# Side-chain substitutions in a minibinder against a Knr4/Smi1-like protein

The target was a Knr4/Smi1-like domain-containing protein from Bacillaceae.

Target sequence: MPVKVEWKFEKPVATDRVLKQLENDLKVTLPFSYQQLVKQHNGARPRPNVIKTSNGNDRVVKTFLTVHPTKGGVKDVSEWLVNQLPKDMIPFANDPFGNYFCFNYETSRKEPTIVFWSHEKQQVESLANCFEEFLNNFI

Starting minibinder sequence: QVEELRRRYEELYEEARRLFEILDRYGGEVSRFARIMFRHSVQRDYDEVEEQEIDDPEELEEYISEILLIIRVLKKIIRLLSQ

Structure prediction before any mutation:
């Protein structure tokens, strides 16, 4: 049974207009479940905040990045990381050490998988097949 | 006390900044790690606290806890590099 996630320290909620602009800027379709989340809990911190992984290397989620076009948001971080992330990856949350959880659009512009990217290893680790599955892995 | 938490956070930010500057002087991959981690963790958080004028004690305590973790990790790395 997935745990109930409490969302804390929310930023101003996302609107459909903001999300459409972000999709246009990034040239992707954002998952429906992600859009629903940020319309209620934009920029928030989850509790519990650990994502269970199949390999036992659980990952701590710090903050979901705001979708508003401000410093530190999804667009800003994507632009900053454009030469460091593999192509087709869009960061949507960070961990305590500045690593990122990303949508991976390598195989689809509409149905991304979920990956973790580490600066130290410069490696991509698969976490979930879709955002809804990712949300169900909080422990 | 919110003012005490903010003052402590400012002190921890400056301590973290100095530790990252030490790492940056090593050059190469250590310097790249230091610049990226500083920007995407410590500096990101500091800018957010200032720009949003965060004054919730519970929220400030989270920022303090997280930067203390960073400082602890940086000190361990510096000790290993200096051996």

All structures and binding outcomes described here were predicted by computation, not measured.

## Mutant 1

The binder substitutions R39→K + E66→D were predicted to be beneficial. On helix 2, lysine lay against target W80 as arginine had. On helix 3, the shorter aspartate kept a salt bridge to target R45 and still touched target K62, though no longer as an ion pair. Both changes preserved charge, and the contacts did not explain the gain. This mutant became the current lead.

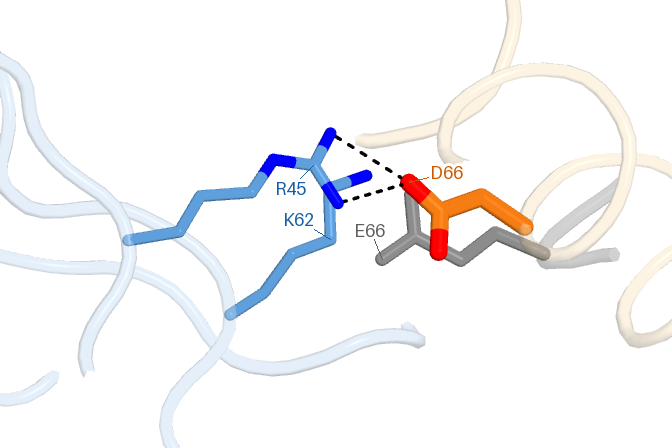
Binder E66→D with target R45 and K62, showing the old side chain in gray, the new one in orange and target residues in blue. Only one of the repeated predictions is pictured each time, with dashes for its possible hydrogen bonds; only those that persist from model to model count as bonds in the text.

## Mutant 2

With K39→P + E59→R + L69→Y, predicted affinity was far lower than for the current lead. Proline gave up the contact with target W80 and, lacking a backbone NH, may have disturbed helix 2. On helix 3, R59 still met target F9, while Y69 reached target P96 as well as F97. The proline was a plausible cause, but was not tested alone.

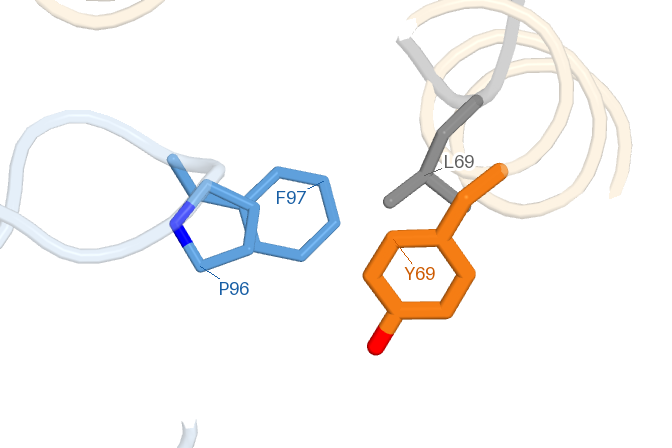
Binder L69→Y with target P96 and F97.

## Mutant 3

The A34→T + E59→Q + I70→V mutant was predicted to bind more tightly. T34, like the alanine, made no stable target contact. Q59 stayed against target F9, and the smaller V70 only grazed target P96 and F97. Elsewhere, binder R32 gained hydrogen bonds to the backbone of target H119 and E120, which may have contributed. All three substitutions were carried into the new lead.

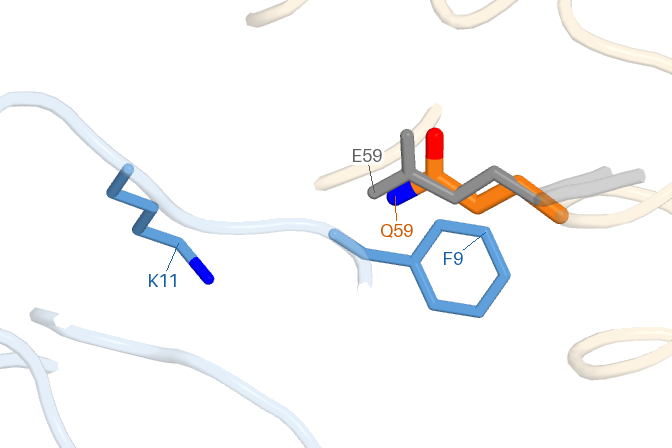
Binder E59→Q with target F9 and K11.

## Mutant 4

H40→F + Q52→R was predicted to be deleterious. Binder H40, on helix 2, had nestled among target W80, L81, G98 and Y100 and hydrogen-bonded to Y100. Phenylalanine retained most of that packing but could not form the bond. R52 brought a positive charge close to target K11. Either the lost bond or the repulsion could account for the result.

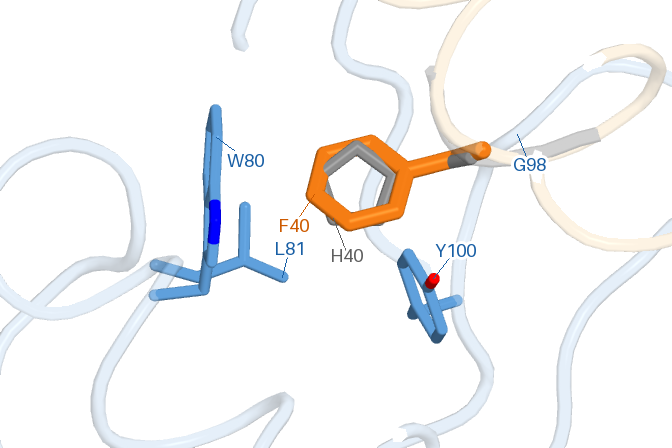
Binder H40→F with target W80, L81, G98 and Y100.

## Mutant 5

The combination R32→D + F33→L + E58→D was inferior to the current lead by the score. The short D32 lost the arginine's contacts with target H119, E120 and Q122, whereas L33 still lay against target E120. On helix 3, D58 kept its contact with target F9 but lost the salt bridge to target K8. Side-chain reach appeared to matter even where charge was conserved.

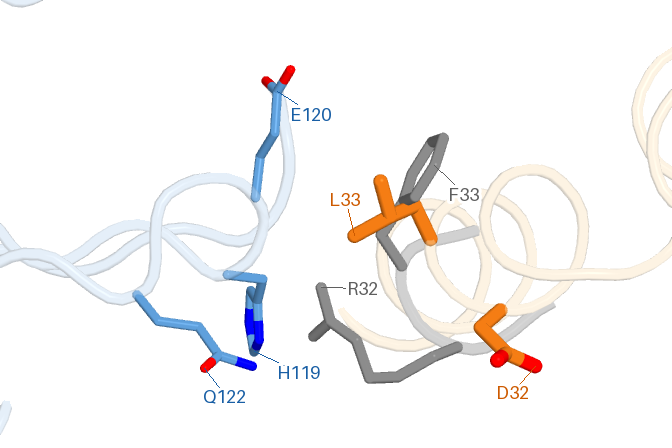
Binder R32→D + F33→L with target H119, E120 and Q122.

## Mutant 6

E29→S + H40→S + D45→Y was predicted to be neutral, and the current lead was retained. Binder E29 had only brushed the target, so little contact was lost there. S40 packed less extensively than histidine but preserved the hydrogen bond to target Y100. Y45 traded a salt bridge to target K62 for packing against it and hydrogen bonds to target T63 and N94. Gains and losses may have cancelled.

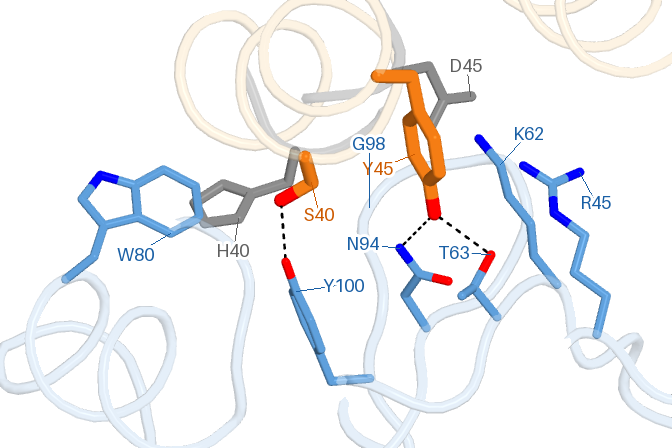
Binder H40→S + D45→Y with target K62, T63, W80, N94 and Y100.

## Mutant 7

For I36→L + M37→K + E62→D, much weaker binding was predicted. L36 loosened the contact with target H119. K37 exchanged methionine's nonpolar packing against target F97 for polar interactions, including a salt bridge to target E120, and binder R32 lost its hold nearby. D62 kept its salt bridges to target R45 and R47, so the contacts pointed more toward the helix 2 substitutions.

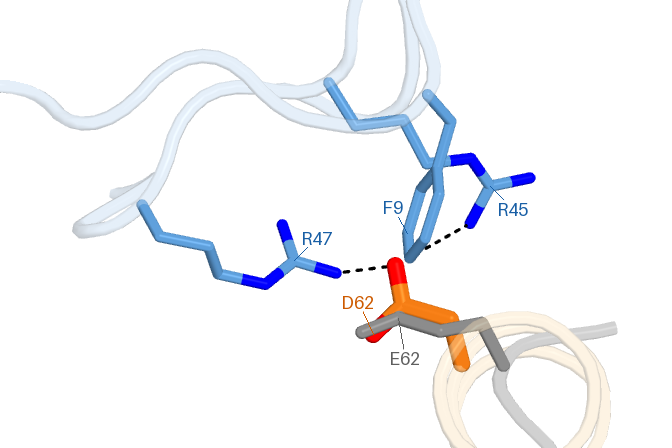
Binder E62→D with target F9, R45 and R47.

## Mutant 8

M37→N + D47→W was predicted to bind worse than the current lead. N37 left target F97 and hydrogen-bonded to target Q84, while binder R32 again lost its contacts. W47 touched target K71 but could not replace the aspartate's salt bridge. The new hydrogen bond apparently did not make up for the lost packing and charge pairing.

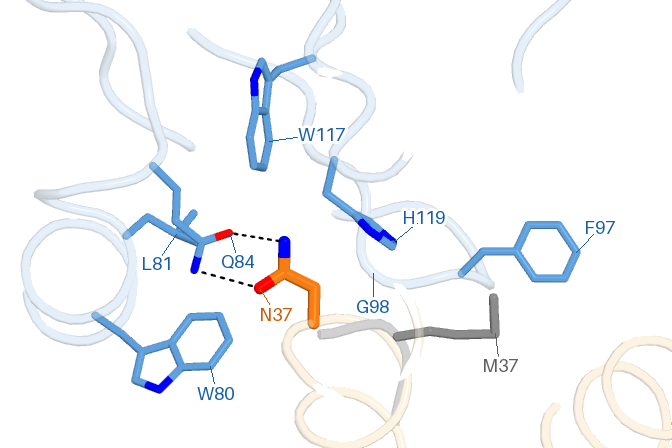
Binder M37→N with target Q84, F97 and H119.

## Mutant 9

R32→Y + K39→L + D56→F lowered predicted affinity sharply. Y32 lost the hydrogen bonds to the target backbone at H119 and E120, and L39 made only glancing contact with target W80. F56, in a binder loop, gained packing against target F9. That added aromatic contact seemed insufficient to offset the removal of two long, basic side chains.

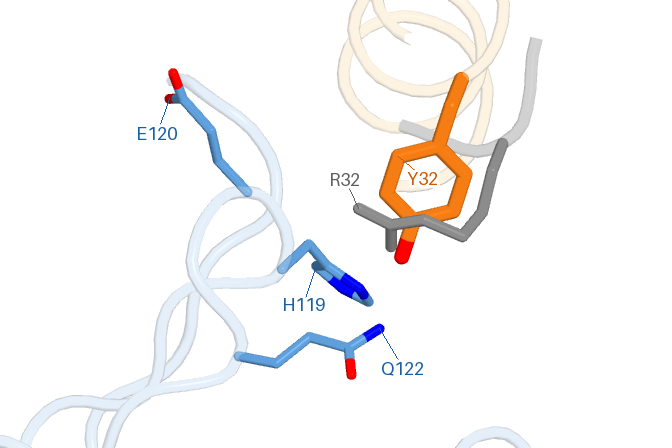
Binder R32→Y with target H119, E120 and Q122.

## Mutant 10

The E29→D + M37→L + D45→S mutant was far inferior by the score. D29 made no lasting target contact, and L37 still rested against target F97. The clearest loss was at binder position 45, where serine gave up the salt bridge to target K62 without the compensating contacts that tyrosine had made. A poorer fit of the branched leucine could not be excluded.

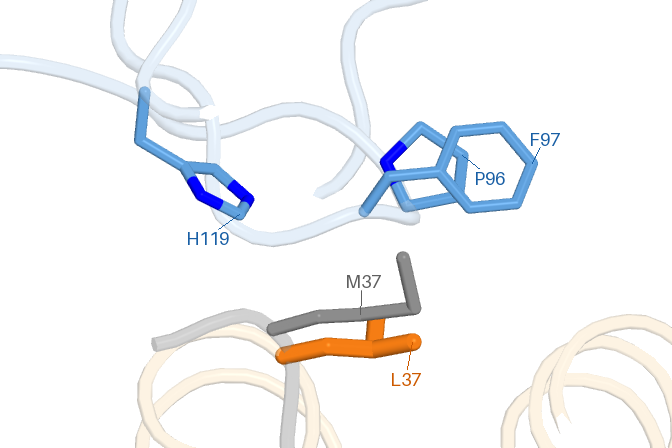
Binder M37→L with target P96, F97 and H119.

## Mutant 11

Predicted affinity fell with E58→R + Q59→L. Both helix 3 positions remained in contact with target F9. At binder position 58, however, a salt bridge to target K8 became a close approach of like charges. Together with the earlier aspartate variant, this suggested that the site favored both negative charge and the length of glutamate.

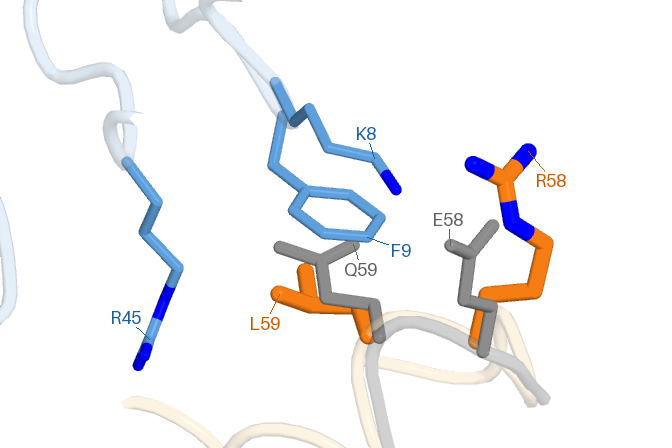
Binder E58→R + Q59→L with target K8, F9 and R45.

## Mutant 12

V49→Y + Q52→E was predicted to bind better. Neither valine nor tyrosine at binder position 49 engaged the target. Binder Q52 had hardly reached target K11, but glutamate formed a salt bridge with it, and binder I36 gained packing against target W80 and Q84. Charge complementarity was the likeliest explanation, consistent with the poorer arginine-containing mutant 4. This design became the current lead, with both substitutions.

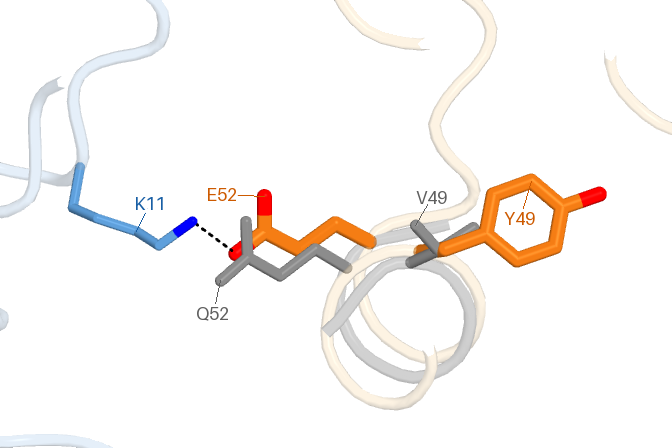
Binder V49→Y + Q52→E with target K11.

## Mutant 13

H40→W + E62→W was predicted to be strongly deleterious. W40 extended to target Q84 and W117 but lost the hydrogen bonds to target Y100 and N94. W62 spread across target K8, F9, R45 and R47, at the cost of the salt bridges to both arginines. Bulk appeared to be a poor replacement for these polar interactions.

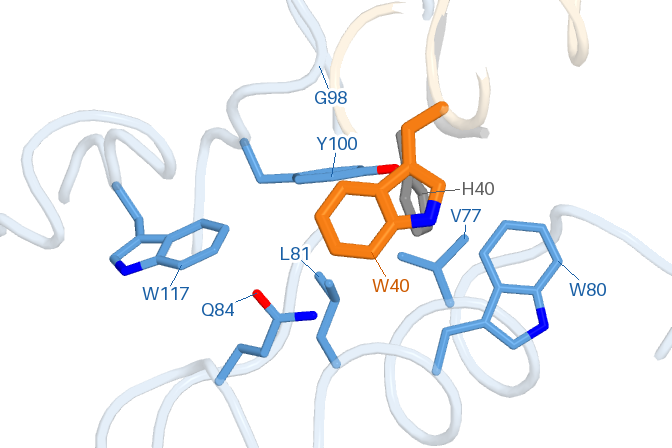
Binder H40→W with target W80, L81, Q84, Y100 and W117.

## Mutant 14

The R32→W + R44→W mutant was predicted to bind much more weakly. Each arginine on helix 2 had hydrogen-bonded to the target backbone, R32 at H119 and R44 at G72. W32 instead touched target Q84, and W44 lay against target G72 and V77, with neither bond retained. Arginine's flexible hydrogen-bond donor probably suited these loops better than a rigid ring.

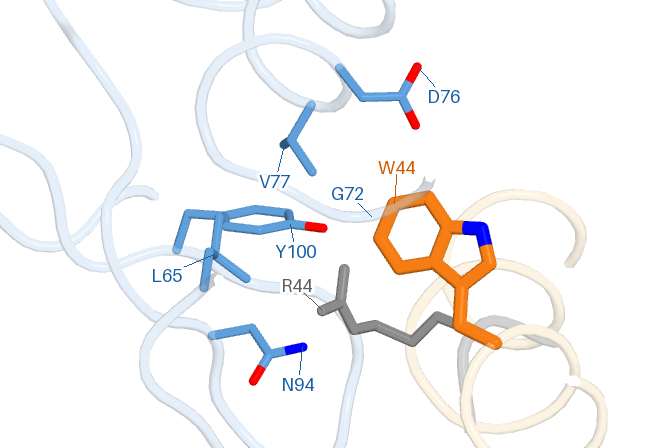
Binder R44→W with target G72, D76 and V77.

## Mutant 15

R32→H + M37→Q + R44→E gave a far lower predicted affinity. H32 and E44 both lost steady contact with the target. Q37 moved off target F97 and hydrogen-bonded to target H119 and the backbone of G98. As in mutants 7 and 8, new polar contacts at binder position 37 accompanied a poorer result, although the loss of both arginines might have sufficed.

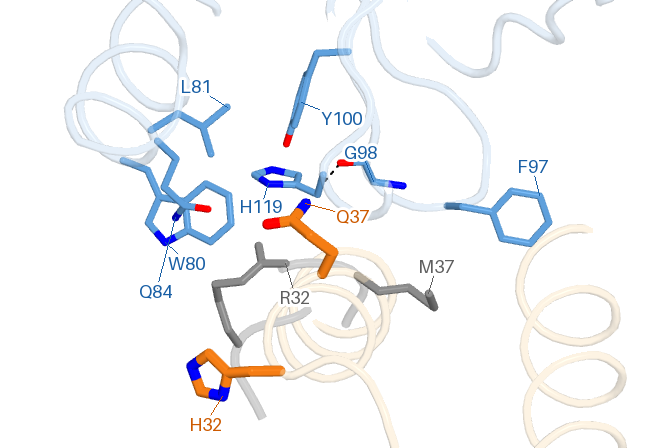
Binder R32→H + M37→Q with target W80, F97, G98 and H119.

## Mutant 16

M37→Q + E48→R was predicted to bind worse. This time Q37 stayed against target F97 and also touched H119. R48 hydrogen-bonded to the backbone of target F9 and E10, but replaced a salt bridge to target K11 with a like-charge encounter. The reversal was a plausible cause, echoing the arginine at binder position 52.

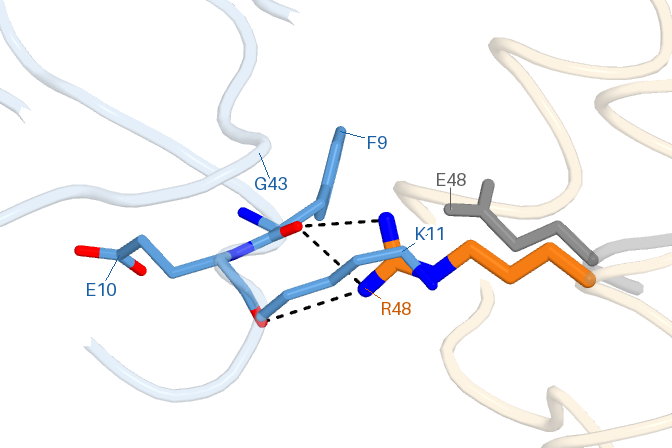
Binder E48→R with target F9, E10 and K11.

## Mutant 17

With D47→E + E48→H + E52→A, the design was markedly inferior by the score. Binder H48 and A52 both lost the salt bridges to target K11. E47 kept its charge yet scarcely reached target K71, so a longer acid was not necessarily a better partner. The combined loss of ion pairs along helix 2 probably explained the decline.

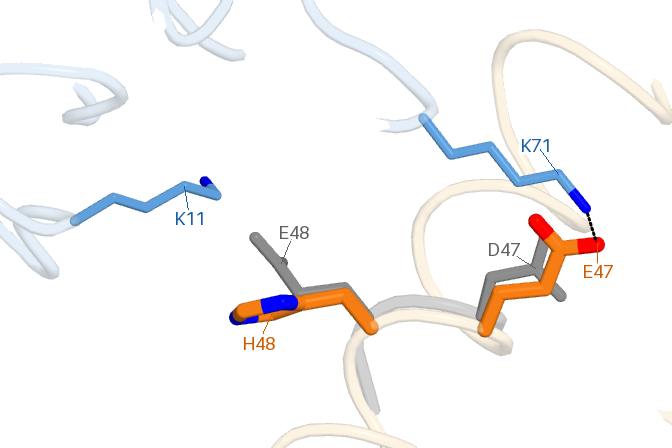
Binder D47→E + E48→H with target K11 and K71.

## Mutant 18

D45→N + D47→F was predicted to bind far worse than the current lead. Binder N45 hydrogen-bonded to target K62 but lost the salt bridges to it and to target R45. Binder F47 lay against target K71 and W80 without an ion pair. Neutral contacts again seemed unable to replace the acids facing this basic surface.

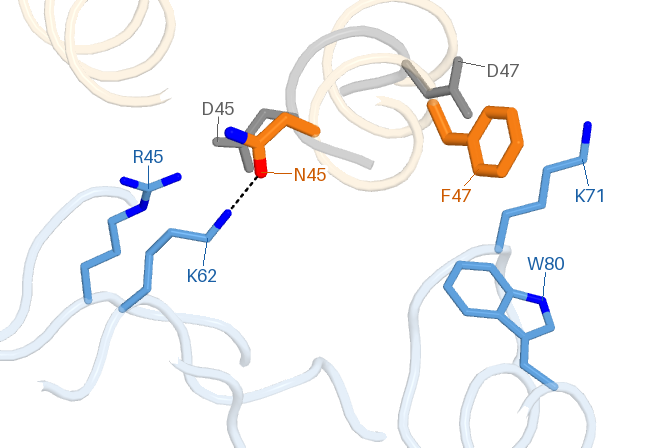
Binder D45→N + D47→F with target R45, K62, K71 and W80.

## The best design and the target's preferences

Mutant 12 was the best design overall, far superior to the start by the score and with a confidently predicted interface. It carried A34→T + R39→K + V49→Y + Q52→E + E59→Q + E66→D + I70→V.

Final sequence: QVEELRRRYEELYEEARRLFEILDRYGGEVSRFTRIMFKHSVQRDYDEYEEEEIDDPEQLEEYISDILLVIRVLKKIIRLLSQ

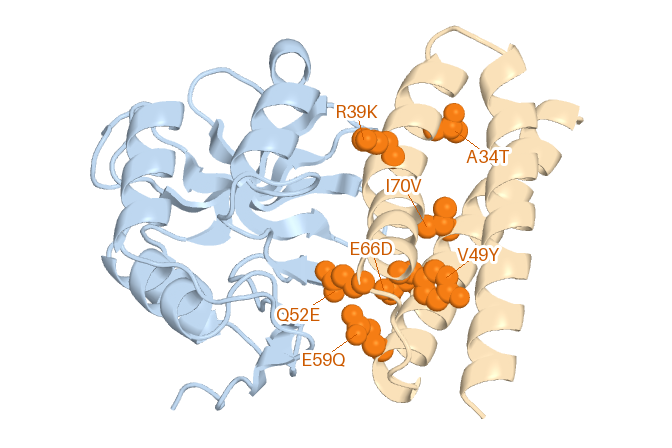
The final complex, with the target in pale blue, the binder in pale orange and side chains that differ from the start as orange spheres.

Because substitutions were always made in groups, preferences at single positions remained inferences. Above all, the predictions favored acids facing the target's basic residues. On binder helix 2, D45 paired with target R45 and K62, D47 and E51 with target K71, and E48 and E52 with target K11. On helix 3, E58, E62 and D66 served target K8, R45, R47 and K62.

The predictions also favored nonpolar side chains around target F97, supplied by binder M37, L69 and V73, with binder I36 and the long chain of K39 against target W80. Binder position 40 appeared to need a modestly sized hydrogen-bonding partner for target Y100, such as histidine or perhaps serine. Arginines at binder positions 32 and 44 suited the backbone of the target's loops.

The predictions argued against positive charge near target K8 or K11, proline within helix 2, replacing M37, and changing the length of the acids at binder positions 47, 58 and 62. They also disfavored trading a salt bridge or hydrogen bond for aromatic bulk alone.